Nanobody design against a Staphylococcaceae phage head-tail adapter protein

Target, the phage head-tail adapter protein (possibly a single domain of it): MRANNLKDVISFYDVVDSGPEPGMGSKEKVFEAFAELYEPSAKDFQLGNLELDKTNLTVIIRSSFPEFTPRVNQTFVVMTGLYGNQSFNIKSVSPTEGHFMKIVGESDGS

Starting nanobody, numbered sequentially like the target: QVQLVESGGGLVQPGGSLRLSCAASGFTISNYDMGWYRQAPGKQRELVARFSVTGRILYADSVKGRFTISGDNAKNTVYLQMNSLKPEDTAVYYCNADTLKIPIGSPPIQYWGQGTQVTVSS

Nothing was tested in the laboratory, and every structure and effect on binding described here is a prediction.

Round 1 introduced S52K in CDR2 and P103L in CDR3, a pair predicted to be severely damaging. Lys52 replaced a serine hydrogen bond to the target's Glu32 with a salt bridge, but brought positive charge close to the target's Lys29. The binder's neighboring Val53 lost its backbone hydrogen bond to Glu32, so the longer side chain may have unsettled CDR2. Position 103 stayed peripheral.

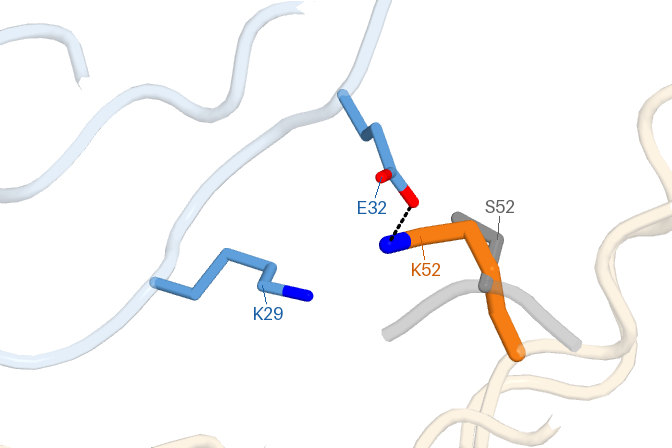
S52K is shown with target Lys29 and Glu32, with the old side chain gray, the new one orange and target residues blue. In every panel, a dashed line is a polar contact in that particular model; the text goes by what most predictions agree on, which may be fewer bonds.

Round 2 combined S52N with L100Y in CDR3 and was expected to hurt. Asn52 made no stable contact in place of the bond to target Glu32. Tyr100 kept its backbone hydrogen bond to target Lys29, but its side chain lay against Glu28 instead. Either change could have been responsible.

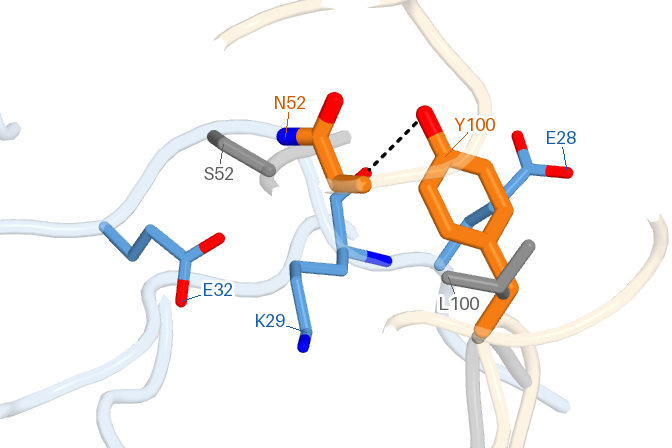
L100Y and S52N are shown with target Glu28, Lys29 and Glu32.

In round 3, L58M in CDR2 and I104F in CDR3 were favored by the calculation, and this design became the current lead. Leu58 had reached only the target's Glu32, whereas the flexible methionine also lay along Ala33 and Phe34, plausibly covering more of that strand. Phe104 touched less of the target than isoleucine had, but preserved the backbone hydrogen bond to Gly25.

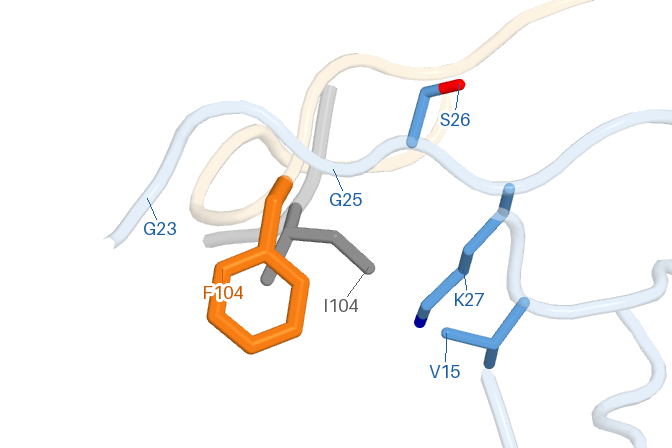
I104F is shown with target Val15, Gly23, Gly25, Ser26 and Lys27.

Round 4 tried L100R and I102M, both in CDR3. They were predicted to be tolerated, with no clear gain, and were not kept. Arg100 gave up side-chain packing against target Lys29, while Met102 rested on target Tyr13 as isoleucine had. The backbone hydrogen bonds to Lys29 and Lys27 survived, suggesting that much of the grip here came from main-chain pairing with the target strand.

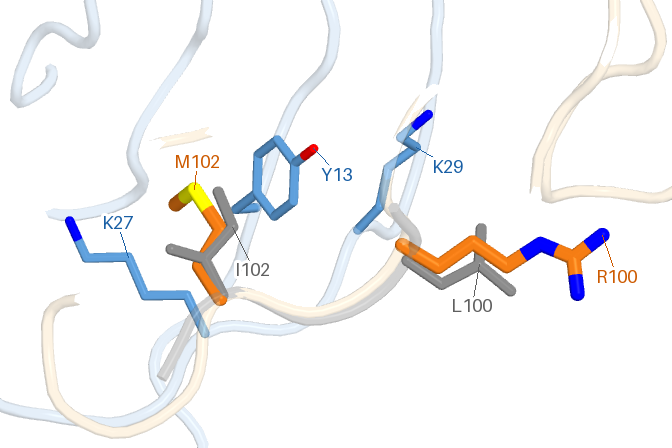
I102M and L100R are shown with target Tyr13, Lys27 and Lys29.

Round 5 paired M58F with I102M, and the design was predicted to bind far worse than the current lead. It could not be placed reliably on the target. Since Met102 had been tolerated in round 4, the likelier cause was Phe58, whose rigid ring may not fit where methionine lay along target Glu32 to Phe34.

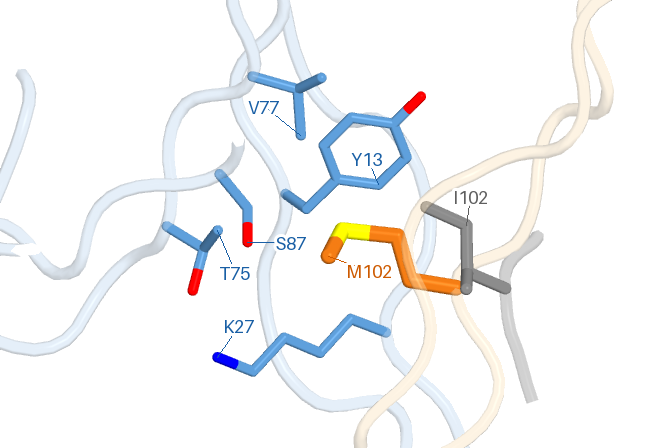
I102M is shown with target Tyr13, Lys27, Thr75, Val77 and Ser87.

The CDR3 mutations of round 6, K101R and I102P, were strongly disfavored by the calculation. Arg101 retained the salt bridge to target Glu28 but left Ser26, and Pro102 still met target Tyr13 and hydrogen-bonded to Lys27. These small differences did not explain the outcome, although proline restricts the backbone and may have strained the strand pairing.

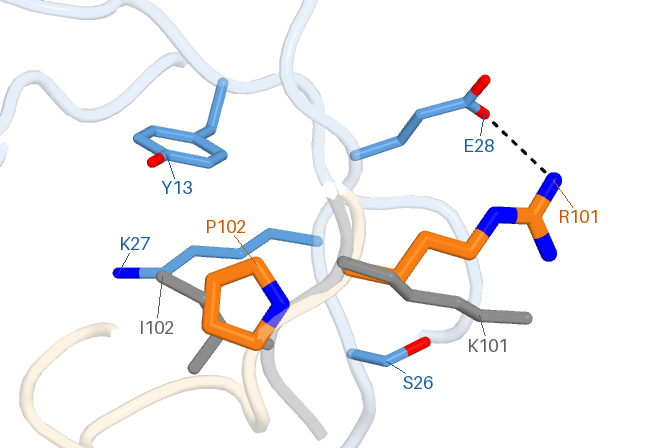
I102P and K101R are shown with target Tyr13, Ser26, Lys27 and Glu28.

Round 7 made Y59K in CDR2 and F104A, which were predicted to be harmless, leaving the current lead in place. Either residue at 59 only grazed target Phe34. Ala104 kept the contacts with target Gly23 and Gly25, including the backbone hydrogen bond. The ring therefore seemed dispensable, pointing to Met58 as the more probable source of the gain in round 3.

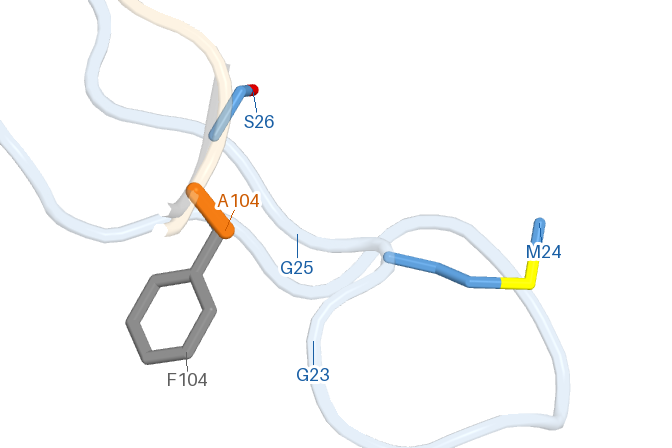
F104A is shown with target Gly23, Met24, Gly25 and Ser26.

Round 8 brought P103A and Q110L into CDR3, and was expected to hurt badly. Gln110 had hydrogen-bonded to the target's Asn85 and the backbone of Met79. Leucine touched both but, lacking an amide, could bond to neither, and the binder's Pro108 also lost its backbone bond to Asn85. Ala103 remained marginal to the interface, though removing proline may have loosened the loop.

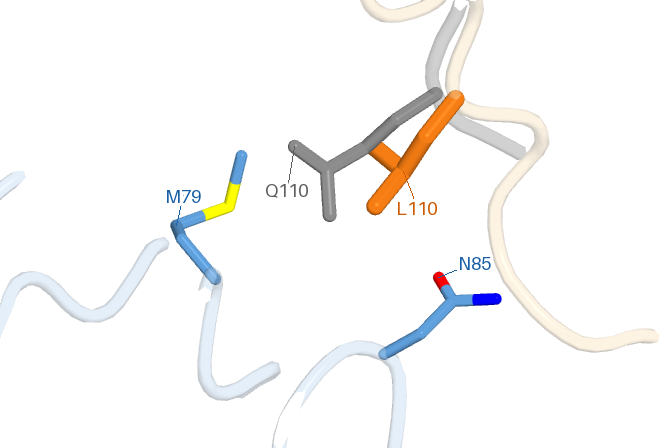
Q110L is shown with target Met79 and Asn85.

In round 9, T54S in CDR2 and I109Y in CDR3 were predicted to be tolerated without benefit, and neither was retained. The smaller Ser54 lost threonine's contact with target Phe31. Ile109 had only brushed target Asn85, and tyrosine found no lasting partner. Both positions appeared to contribute little.

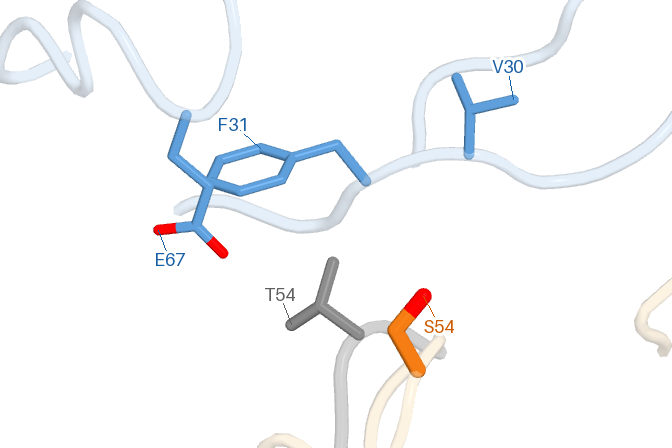
T54S is shown with target Val30, Phe31 and Glu67.

Round 10 combined S52A with the reversion M58L and was predicted to bind worse. Without a hydroxyl, Ala52 could not hydrogen-bond to target Glu32, and Leu58 withdrew from Ala33 and Phe34. This fitted a preference for methionine at 58, though the two losses could not be separated.

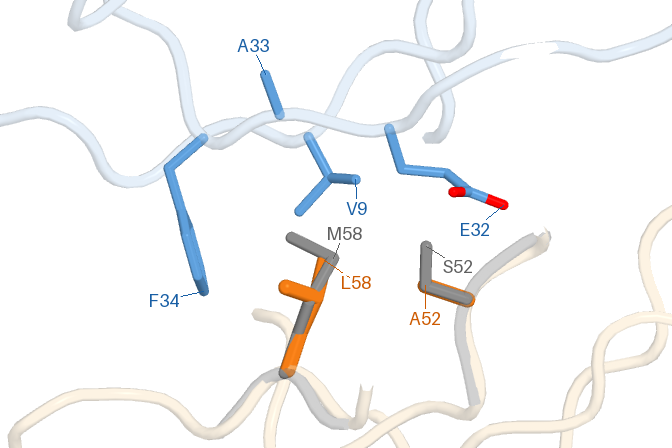
M58L and S52A are shown with target Val9, Glu32, Ala33 and Phe34.

Round 11 tested D33R in CDR1 with T99V in CDR3, a combination predicted to be harmful. Reversing the charge at 33 removed a salt bridge to target Lys29, and arginine formed none with the nearby Glu32. Val99 lost the hydrogen bond that position 99 had made to target Tyr13. Both mutations thus gave up a polar interaction without replacing it.

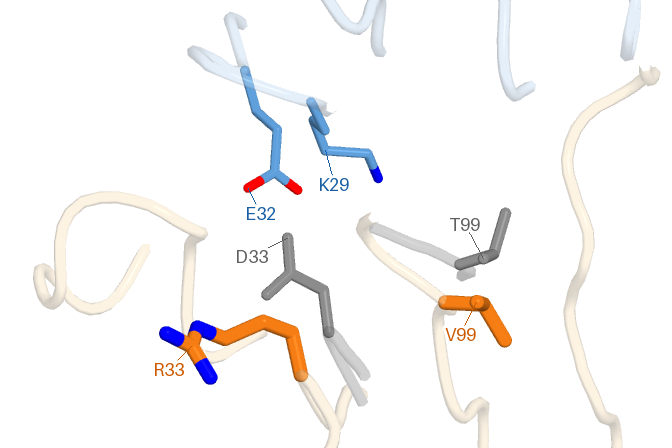
D33R and T99V are shown with target Lys29 and Glu32.

Round 12 changed adjacent CDR3 residues with I102T and P103V, which the calculation heavily disfavored. No trustworthy binding arrangement emerged, so contacts offered no explanation. Threonine has less nonpolar surface to lay on target Tyr13, and valine lacks proline's backbone constraint, so either might have mattered.

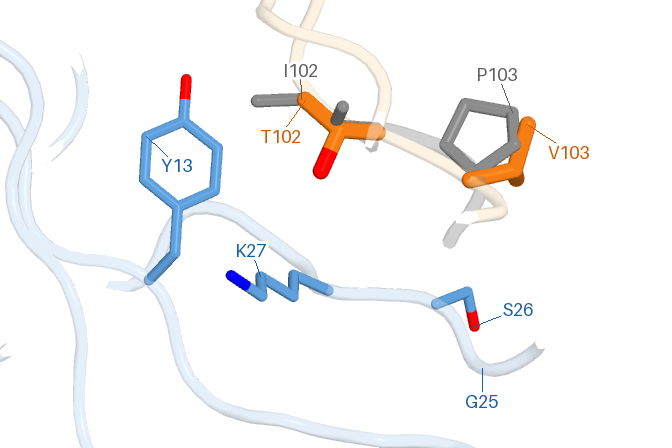
I102T and P103V are shown with target Tyr13, Gly25, Ser26 and Lys27.

For round 13 the mutations were L100W and I102L, and they were predicted to be very damaging. Like tyrosine before it, Trp100 lay against target Glu28 rather than Lys29, and the binder's Val53 again lost packing, here against target Lys29, Val30 and Phe31. Leu102 reproduced isoleucine's contacts. A bulky ring at 100 was the more plausible problem, although Leu102 was never tested alone.

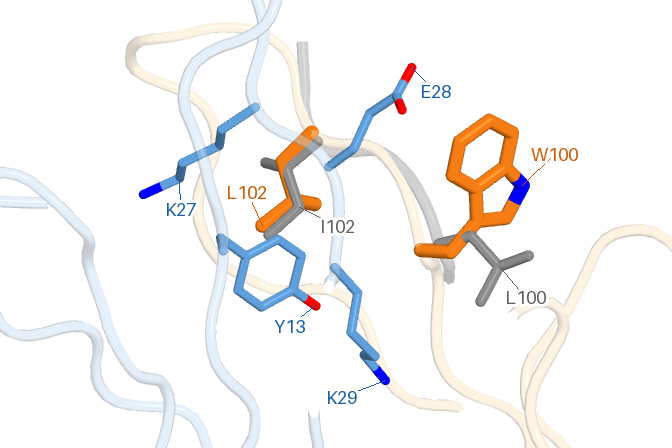
I102L and L100W are shown with target Tyr13, Lys27, Glu28 and Lys29.

Round 14 joined S52A to K101L and was predicted to bind much worse. Leu101 still touched target Glu28 but had no charge for a salt bridge, and it lost Ser26. Ala52 again gave up the bond to target Glu32. The setback exceeded that of round 10, which shared S52A, suggesting a cost to replacing Lys101.

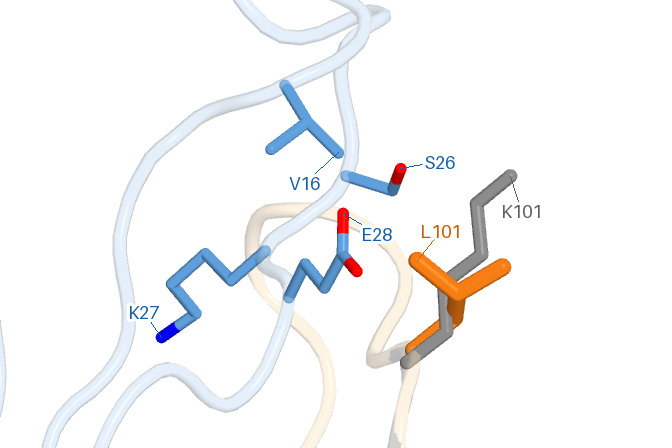
K101L is shown with target Val16, Ser26, Lys27 and Glu28.

In round 15, D98E and P108F in CDR3 were predicted to be advantageous, and both passed into the current lead. Longer by one methylene, Glu98 kept the salt bridge to target Lys29 and the hydrogen bond to Ser11 while adding one to Tyr13. Phe108 gave up proline's contact with target Ser87 and its backbone bond to Asn85, but extended to Tyr13 and Met79 while still touching Val77 and Asn85. An aromatic ring plausibly suited this largely nonpolar patch, though neither mutation could be credited alone.

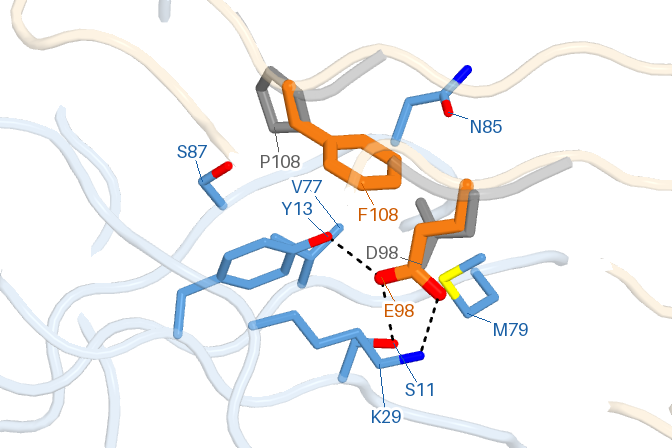
P108F and D98E are shown with target Ser11, Tyr13, Lys29, Val77, Met79, Asn85 and Ser87.

Round 16 applied I102D and F108Y, which were predicted to be highly harmful. The complex could not be modelled with confidence. Aspartate would put a charge where isoleucine had rested on target Tyr13, and tyrosine would add a hydroxyl near Val77 and Met79. Burying either polar group could have been costly.

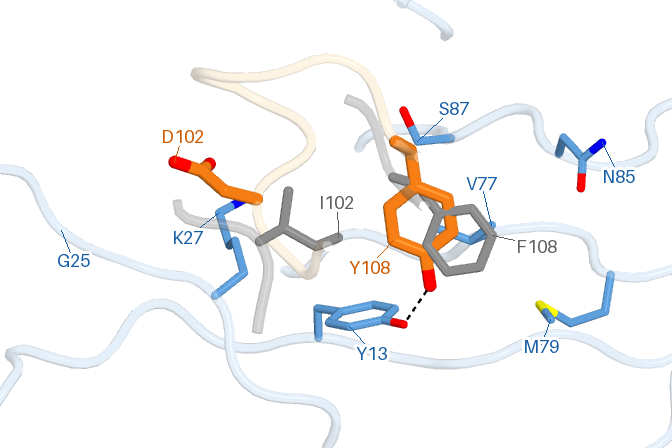
F108Y and I102D are shown with target Tyr13, Gly25, Lys27, Val77, Met79, Asn85 and Ser87.

The best design overall came from round 15 and carried L58M, D98E, I104F and P108F. It was predicted to bind far better than the starting nanobody, with moderate confidence in the modelled interface.

Final sequence: QVQLVESGGGLVQPGGSLRLSCAASGFTISNYDMGWYRQAPGKQRELVARFSVTGRIMYADSVKGRFTISGDNAKNTVYLQMNSLKPEDTAVYYCNAETLKIPFGSPFIQYWGQGTQVTVSS

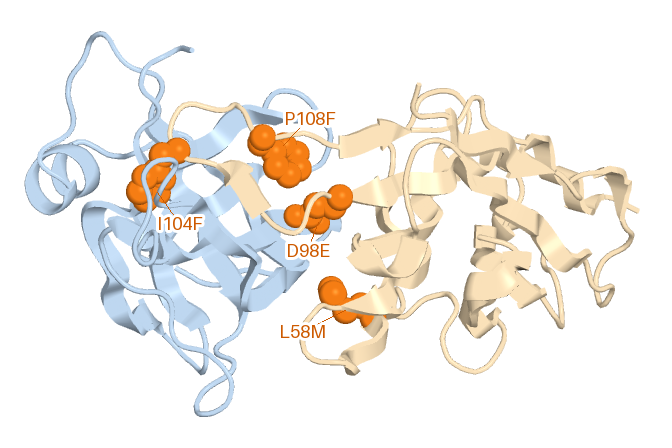
The final complex is shown with the target pale blue, the binder pale orange and the side chains that differ from the start as orange spheres.

The predictions favored a binder whose CDR3 paired its backbone, at 100, 102 and 104, with the target's Lys29, Lys27 and Gly25. Along that stretch, position 100 accepted leucine or arginine, 102 accepted isoleucine or methionine against target Tyr13, and 104 needed no large side chain. Around it, the favored design set acidic Asp33 and Glu98 against target Lys29, Phe108 on the patch formed by Tyr13, Val77 and Met79, and the Gln110 amide against Met79 and Asn85. Flexible Met58 followed target Glu32 to Phe34, and Arg56 formed salt bridges with Glu32 and Glu67. The unmutated framework residues Tyr37, Arg45 and Trp112 surrounded target Thr80, while Leu47 met Val9 and Phe34.

The calculations argued against aromatic rings at binder positions 58 and 100, polar residues or proline at 102, and removal of the charge or hydrogen bonding of Asp33, Thr99 and Gln110. Every design that replaced Ser52, Lys101 or Pro103 was also disfavored, even though Ser52's hydrogen bond and Lys101's salt bridge were absent from the final model. Positions 54, 59 and 109 appeared permissive. Because mutations always came in pairs, each of these single-position preferences remained an inference.